Designing a nanobody against ribonuclease VapC

The target is ribonuclease VapC from Actinomycetota: MTVVVDTNVVLAALDPHDEEHARALAWYDLVDEDLVTTPLAVAEMDYLVARRSGRPGTQLLMTDLEAGALQVRWWATAMIETLAIARRWPELGLTDASLLALAPVVRTDRIATFDRRHFDAPRTADGDHFTLLP

The starting nanobody, numbered sequentially like the target: EVQLLESGGGLVQPGGSLRLSCAASGRSISGLVLAWFRQAPGKERELVSEIYYGGRANYADSVKGRFTISRDNSKNTLYLQMNSLKPEDTAVYYCNAVKTFGYSYTEYWGQGTLVTVSS

The two are predicted to dock like this:
């Protein structure tokens, strides 16, 4: 089983002052699935973690990536597919669009995010809503 | 939760070889840092080798060049190839997996498999 992970869940888990910190950690403690994300989301994580927590925060992020706690995926047509989603759903940024492009590639309907607005309207290949976690 | 089960231990003569396996169940090992530890009688448990998600491996100085750690994510299994075995390699060998994310850390252990290196 696989879960696509949005930036804001990772930020919450890595920042003890984040309003969702405890909720993100509690969810993560129960996770047995592979956690996947895109390079666009990682770039966003890196920037925002550095802004919030400086080098200690970005070192935690790098350790997590090295350990496989977050697994990064980018396939040959990833950018083209991301752009198609971003054009269809203009309120999404490219980062969120890349996560939606990733979901069918890893055959999941499960997205970890605290931003329900952006993921409520798009649909899976089967026409269903995504399952939003936590 | 992860369940880890070691196998492949036994009695071997000095200079011999053994291959240990650790079969995991309950979840994929691909998101975990994996390791082998050993504990000789009367000694503290010590790290033998560890392997990260991308395949980078570290070895204790005492086994470097003789032991090789590997993982097969498709079989959900960790391996330790032990060559040129010495009597001082005699120990119970334990499989270890670490689930880590930021400040969160969870460790899983197998029950161990005995390796005896003796004439």
């Amino acid at each position: 089983m696989t879960v696509v992970v949005d930036t804001n869940v990772v930020l919450a888990a890595l920042d003890p002052h984040d309003e969702e910190h405890a909720r993100a950690l509690a969810w993560y403690d129960l996770v047995d699935e592979d956690l996947v994300t895109t390079p666009l989301a990682v770039a966003e994580m890196d920037y925002l973690v550095a802004r919030r927590s400086g080098r200690p925060g970005t070192q935690l992020l790098m350790t997590d990536l090295e350990a496989g706690a977050l697994q990064v995926r980018w396939w040959a047509t990833a950018m083209i597919e991301t752009l198609a989603i971003a054009r269809r759903w203009p309120e999404l940024g490219l980062t969120d669009a890349s996560l939606l492009a990733l979901a069918p590639v890893v055959r999941t309907d499960r997205i970890a995010t605290f931003d329900r607005r952006h993921f409520d309207a798009p649909r899976t290949a089967d026409g269903d809503h995504f399952t939003l976690l936590p | 939760e992860v369940q880890l089960l070691e196998s492949g231990g036994g009695l071997v003569q000095p200079g011999g070889s053994l291959r240990l396996s650790c079969a995991a169940s309950g979840r994929s090992i691909s998101g975990l840092v994996l390791a082998w530890f050993r504990q000789a009688p009367g000694k503290e448990r010590e790290l033998v080798s560890e392997i990260y998600y991308g395949g980078r491996a570290n070895y204790a100085d005492s086994v470097k060049g003789r032991f090789t750690i590997s993982r097969d994510n498709s079989k959900n299994t960790l391996y330790l190839q032990m060559n040129s075995l010495k009597p001082e390699d005699t120990a119970v060998y334990y499989c270890n997996a670490v689930k880590t994310f930021g400040y969160s850390y969870t460790e899983y252990w197998g029950q161990g498999t005995l390796v005896t290196v003796s004439s």

Every structure and binding outcome here is a computational prediction, and none comes from an assay.

The first trial made Y52R and Y53H in CDR2, where Tyr52 rested against the target's Glu66 and Tyr53 against its Gly68 and Gln71. The variant showed a loss of predicted affinity. Both new side chains kept the same neighbors, but Arg52 formed no salt bridge with Glu66, so its charge may have brought little in return.

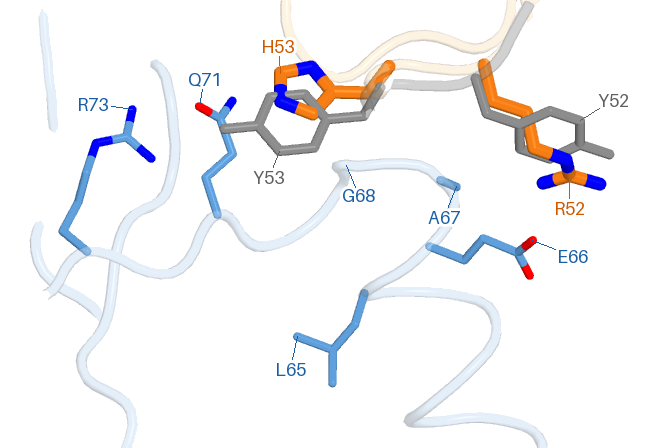
Y52R and Y53H near the target's Glu66, Gly68 and Gln71, with old side chains gray, new ones orange and target residues blue. Dashes in these pictures mark polar contacts in a single prediction; a bond that most other predictions lack is treated as absent in the text.

Trial 2 paired G54E with K99R. Gly54 grazed the target's Glu66, while Lys99, in CDR3, hydrogen-bonded to the target backbone at Tyr28, Asp29 and Val31. Under these mutations, predicted affinity went up, and both were kept. Glu54 stayed peripheral, and Arg99 held the bonds to Tyr28 and Val31. Arginine's broad, flat tip may suit these backbone oxygens, though neither mutation was tested alone.

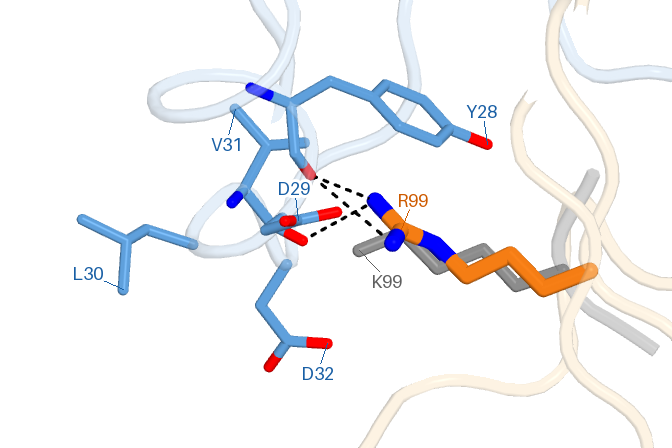
K99R beside the target's Tyr28, Asp29 and Val31.

Trial 3 made only R99N, shortening the side chain that bonded to the target's backbone and leaned on its Tyr28. The effect was strongly unfavorable for predicted binding. No reliable bound structure emerged. Asparagine can donate hydrogen bonds, but it probably lacks the reach and charge this spot needs.

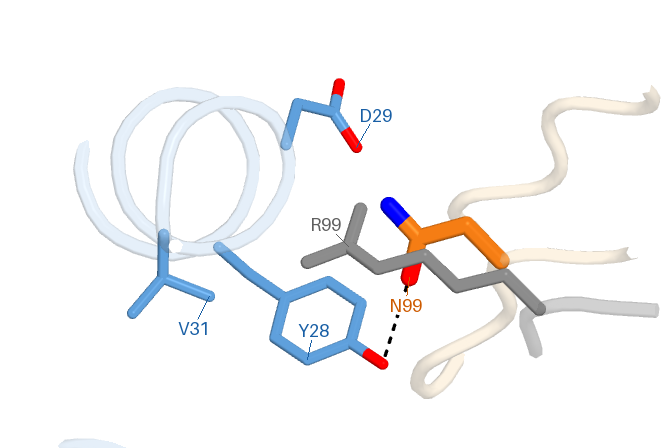
R99N with the target's Tyr28, Asp29 and Val31.

Trial 4 combined Y52F, next to the target's Glu66, with R99K at the backbone-binding position. Predicted affinity fell below that of the best design so far. Phe52 still met Glu66 and Lys99 regained the bond to the target's Asp29, but the binder's Arg27 lost a backbone partner. The contacts do not clearly explain the decline.

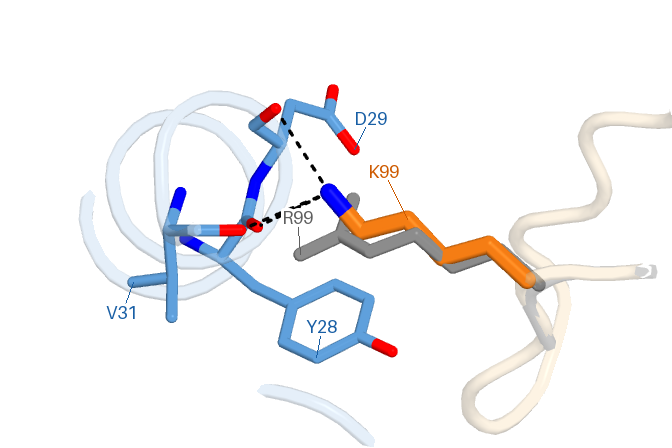
R99K near the target's Tyr28, Asp29 and Val31.

Trial 5 made V33A and Y103F. CDR1's Val33 touched the target's Ala67, and CDR3's Tyr103 lay against its Pro16 and Leu60. Under this pair, computed affinity dropped sharply. Those contacts survived and Phe103 added the target's Leu14, although the binder's Tyr53 slipped off Ala67. Trimming valine may have loosened the fit there, but the missing hydroxyl could also matter.

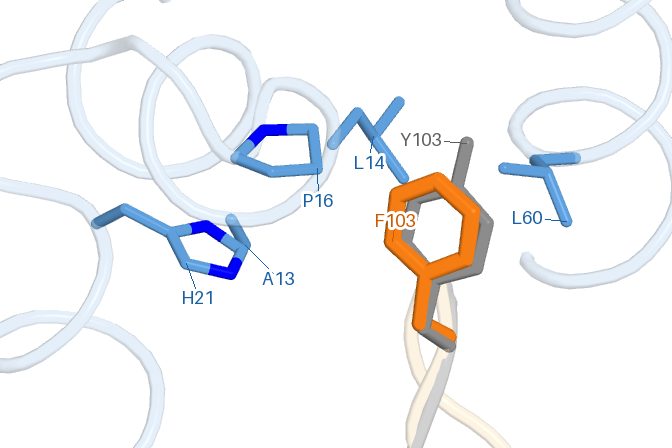
Y103F among the target's Leu14, Pro16 and Leu60.

Trial 6 replaced two glycines with G31L and G102W. Gly31 skimmed the target around Asp34 and Gly68, and Gly102's backbone hydrogen-bonded to the target's Asp64. The change was very unfavorable for modelled binding. The complex could not be placed with confidence, perhaps because one or both bulky side chains had no room.

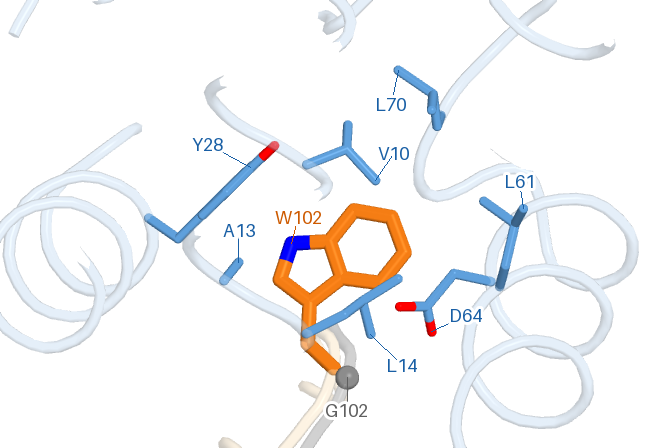
G102W with the target's Val10, Ala13, Leu14 and Asp64.

Trial 7 made T100R and G102A in CDR3. Thr100 had only glancing contacts, including the target's Asp64, to which Gly102's backbone was bonded. The variant gained predicted affinity and became the best design so far. Arg100 formed a salt bridge with Asp64, lay along the target's Thr63 and Ala67, and bonded through its own backbone to Tyr28. Ala102 kept the Asp64 bond and set its methyl against the target's Ala13 and Leu14. Charge pairing and a little nonpolar filling could each have helped.

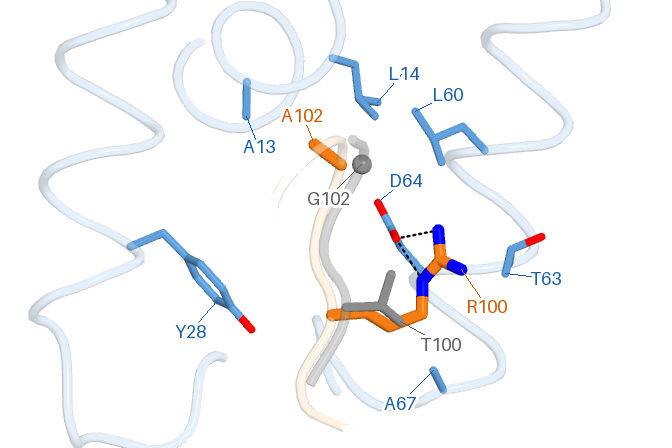
T100R and G102A near the target's Ala13, Leu14, Thr63 and Asp64.

Trial 8 tried G31L with R99K. Gly31 still sat lightly by the target's Asp34, and Arg99 now bonded to the side chain of the target's Tyr28 as well as the backbone. Under these mutations, predicted affinity went far down. Leu31 met the target's Glu33, and Lys99 lacked the side-chain bond to Tyr28. Leucine is probably a poor match for an acidic patch, though the lysine may share the blame.

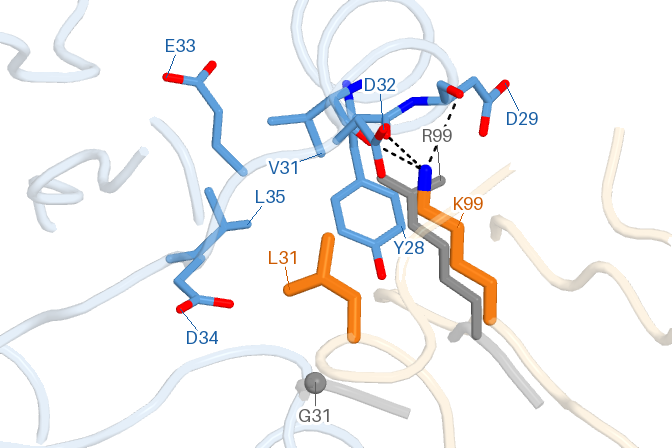
G31L and R99K along the target's Tyr28, Val31, Glu33 and Asp34.

Trial 9 made G31Q, Y52M and Y53I. Gly31 offered little near the target's Asp34, Tyr52 touched its Glu66, and Tyr53 covered its Ala67, Gly68 and Gln71. The effect was favorable for predicted binding, and all three were carried forward. Gln31 lay along the target's Asp32 and Glu33 and hydrogen-bonded to Asp34. Met52 settled on Ala67, while Ile53 made a backbone-to-backbone bond with that residue and nestled against Gly68 and Ala69. A polar group among the acids and slimmer side chains at the helix end plausibly outweighed the loss of a salt bridge between the binder's Arg27 and Asp32.

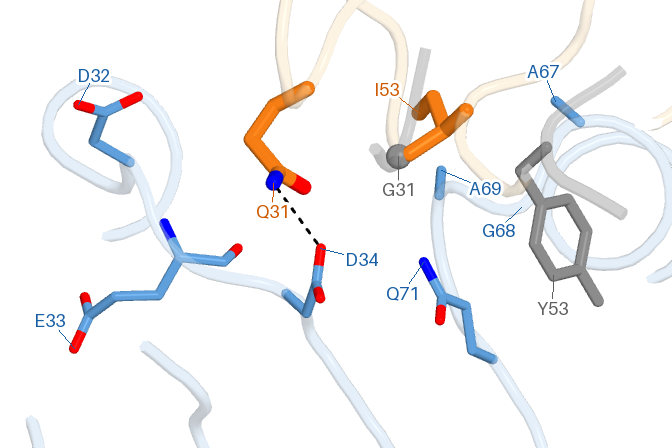
G31Q and Y53I near the target's Asp32, Asp34, Ala67 and Gly68.

Trial 10 revisited those positions with Q31S, M52R and I53Y, replacing the glutamine bonded to the target's Asp34 and both residues at its Ala67. The variant suffered a large loss of predicted affinity. Ser31 made only faint contact, Arg52 turned to the target's Glu66, and Tyr53 lacked the backbone bond. Arg27's salt bridge returned, which suggests it was worth less than the arrangement given up.

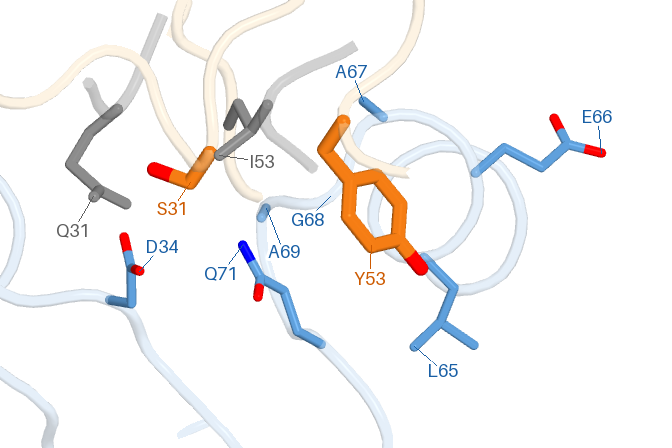
Q31S and I53Y beside the target's Asp34, Ala67, Gly68 and Gln71.

Trial 11 made F101L and Y103F. Phe101 sat among the target's Val10, Ala13, Tyr28 and Leu35, and Tyr103 spanned its Leu14, Pro16, His21 and Leu60. Under this pair, expected affinity fell steeply. Leu101 reached only Tyr28, and Phe103 only Leu14 and Leu60. Leucine likely underfilled the hydrophobic pocket, although its effect was not isolated.

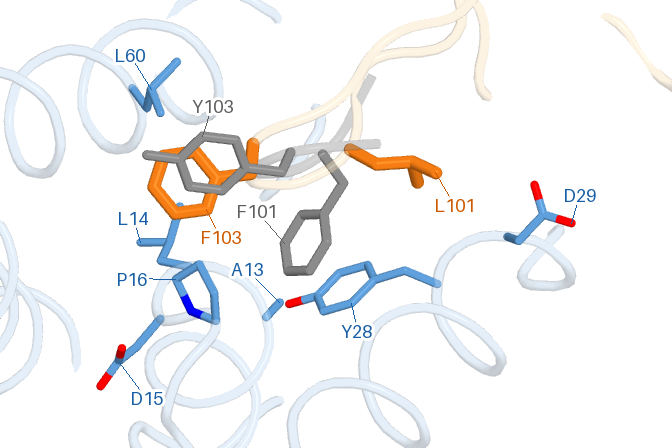
F101L and Y103F with the target's Ala13, Leu14, Tyr28 and Leu60.

Trial 12 made A102I and Y103K, changing the alanine against the target's Ala13 and Leu14 and the tyrosine across the neighboring patch. The effect was about neutral for predicted binding, so neither was kept. Ile102 extended to the target's Val10 and Leu61, while the binder's Phe101 lost Val10. Lys103 gave up Pro16 and His21 but hydrogen-bonded to the backbone of Leu14. Gains and losses may have cancelled.

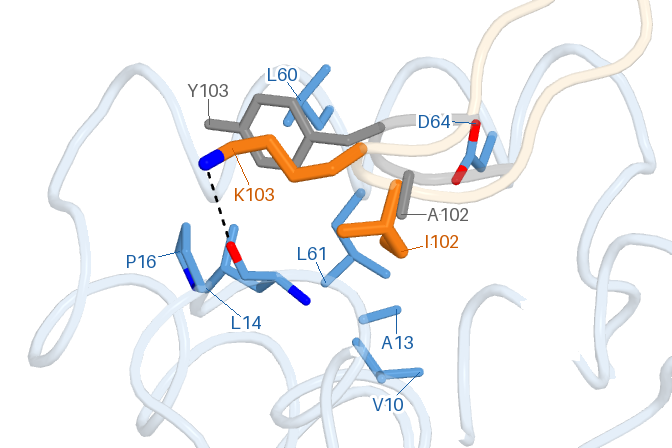
A102I and Y103K near the target's Val10, Leu14, Leu60 and Leu61.

Trial 13 combined R99L, A102M and Y103L, replacing the arginine bonded to the target's backbone and both residues touching its Leu14. Predicted affinity was far lower. Met102 made broad nonpolar contact and Leu103 kept most of tyrosine's neighbors, but Leu99 merely leaned on the target's Tyr28. Losing the arginine's hydrogen bonds is a likely cause, though not a proven one.

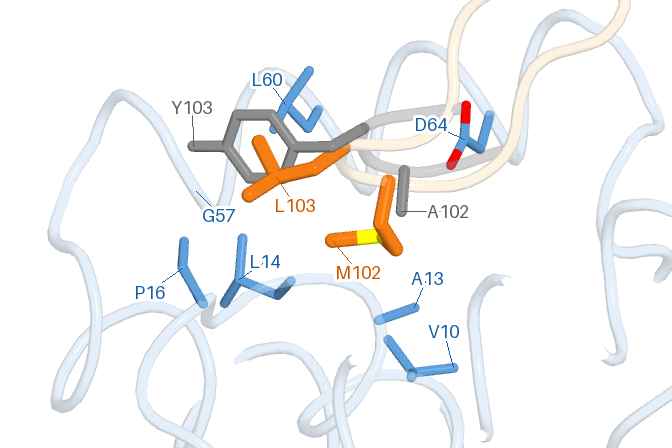
A102M and Y103L among the target's Val10, Ala13, Leu14 and Pro16.

Trial 14 made M52V and R99I. Met52 touched the target's Ala67, and Arg99 bonded to its Tyr28 and Val31. Under these mutations, modelled affinity went down a long way. Val52 stayed on Ala67 and Ile99 on Tyr28, but the hydrogen bonds from position 99 vanished. Again, nonpolar contact seemed no substitute for a long donor.

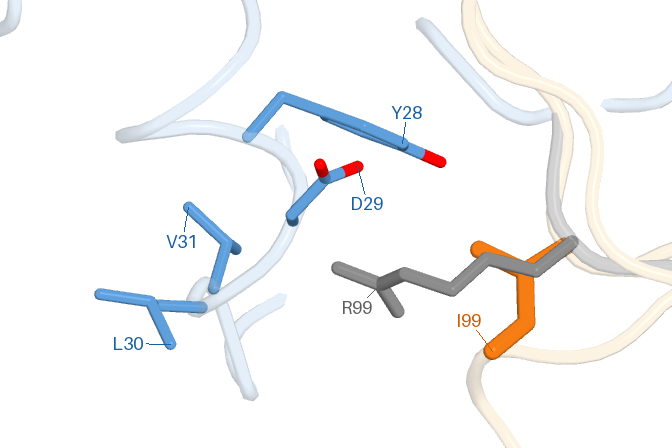
R99I next to the target's Tyr28, Asp29 and Val31.

Trial 15 made Y103I alone, replacing the ring over the target's Leu14, Pro16, His21 and Leu60. The mutation was favorable for predicted binding and joined the best design so far. Ile103 kept Leu14 and His21, left Pro16 and Leu60, and reached the target's Leu25. Its compact, branched shape probably fits better between these helical side chains. Neither phenylalanine nor leucine had gained that Leu25 contact.

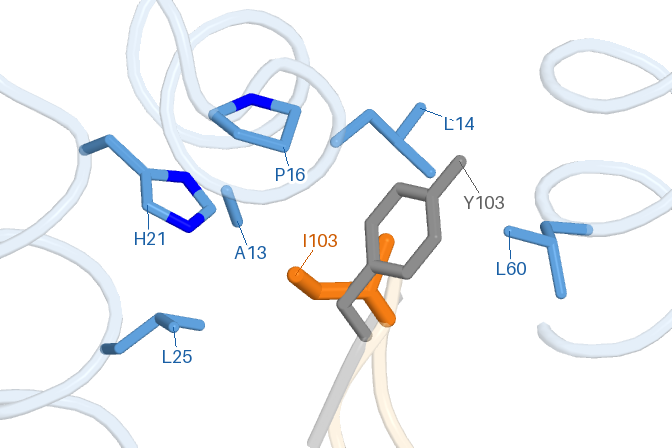
Y103I with the target's Leu14, Pro16, His21, Leu25 and Leu60.

Trial 16 made S28T, I53L and S104P. The binder's Ser28 brushed the target's Asp32, Ile53 bonded to its Ala67, and Ser104 rested on its Tyr28. The variant showed a large predicted loss of affinity. No dependable complex was obtained, leaving the cause open. Proline may have bent CDR3, or leucine may have fitted CDR2 poorly.

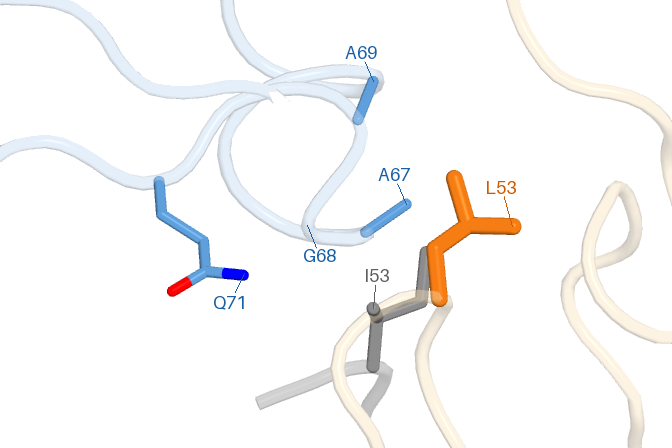
I53L beside the target's Ala67, Gly68 and Ala69.

Trial 17 made R100H, I103G and S104R. Arg100 paired with the target's Asp64, Ile103 filled the patch by its Leu14 and Leu25, and Ser104 touched its Tyr28. Under this set, computed affinity plunged. His100 and Gly103 hardly reached the target. Arg104 formed a salt bridge with the target's Asp29, apparently too little to make up for them.

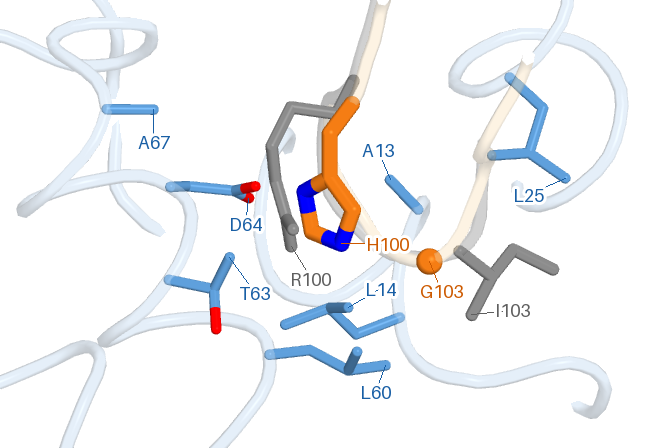
R100H and I103G near the target's Leu14, Leu25, Thr63 and Asp64.

Trial 18 paired I53L with A102Y. Ile53 sat against the target's Ala67, Gly68 and Ala69, and Ala102 against its Ala13 and Leu14. The effect was heavily unfavorable for predicted binding. Leu53 kept isoleucine's contacts and Tyr102 touched much more of the target, yet the binder's Ile103 lost Leu25 and its Gln31 lost the bond to Asp34. The large ring may have pushed the binder out of position, though I53L was never tested alone.

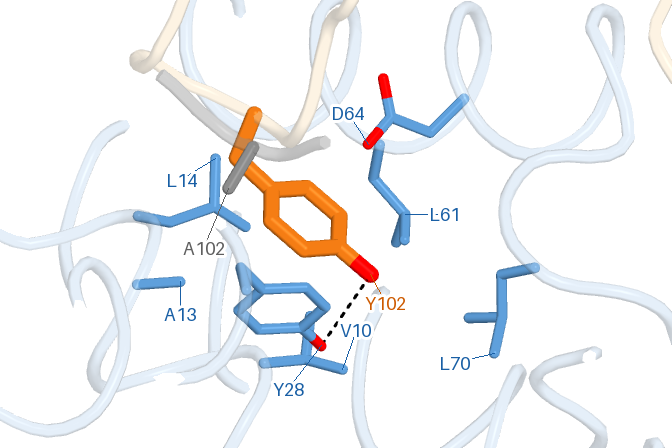
A102Y among the target's Val10, Ala13, Leu14, Tyr28 and Asp64.

The best design overall came from trial 15 and carried G31Q, Y52M, Y53I, G54E, K99R, T100R, G102A and Y103I. Its predicted binding was far better than the starting nanobody's, and its interface was modelled with confidence.

Final sequence: EVQLLESGGGLVQPGGSLRLSCAASGRSISQLVLAWFRQAPGKERELVSEIMIEGRANYADSVKGRFTISRDNSKNTLYLQMNSLKPEDTAVYYCNAVRRFAISYTEYWGQGTLVTVSS

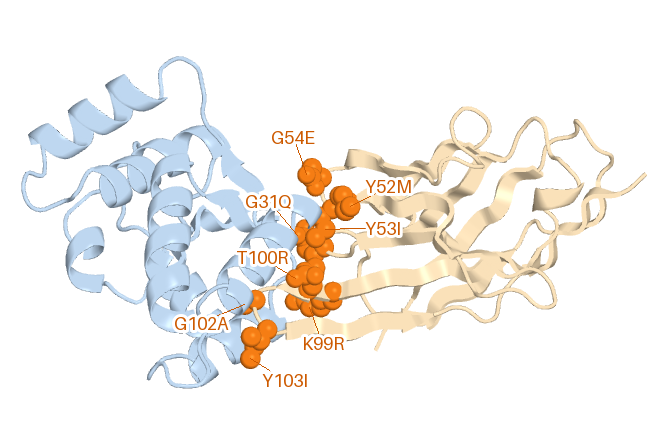
The final complex, with the target pale blue, the binder pale orange and side chains that differ from the start as orange spheres.

Against VapC, the predictions favor a CDR3 with long, positive side chains next to a closely fitted hydrophobic stretch. Arg99 donates hydrogen bonds to the target backbone at Tyr28 and Val31, and Arg100 pairs with the target's Asp64. Phe101 fills the space by the target's Ala13, Tyr28 and Leu35. Position 102 suits alanine, with its backbone bonded to Asp64, although isoleucine was tolerated alongside Lys103. At 103, isoleucine is favored against the target's Leu14, His21 and Leu25.

Outside CDR3, the predictions favor a polar Gln31 facing the target's acidic run from Asp32 to Asp34, and nonpolar Val33, Met52 and Ile53 around its Ala67. The clearest thing to avoid is a short side chain at binder position 99. Nonpolar residues at 99, aromatic rings at 102, leucine at 31, 53 or 101, and arginine at 52 also appeared only in designs predicted to bind worse, though always together with other mutations.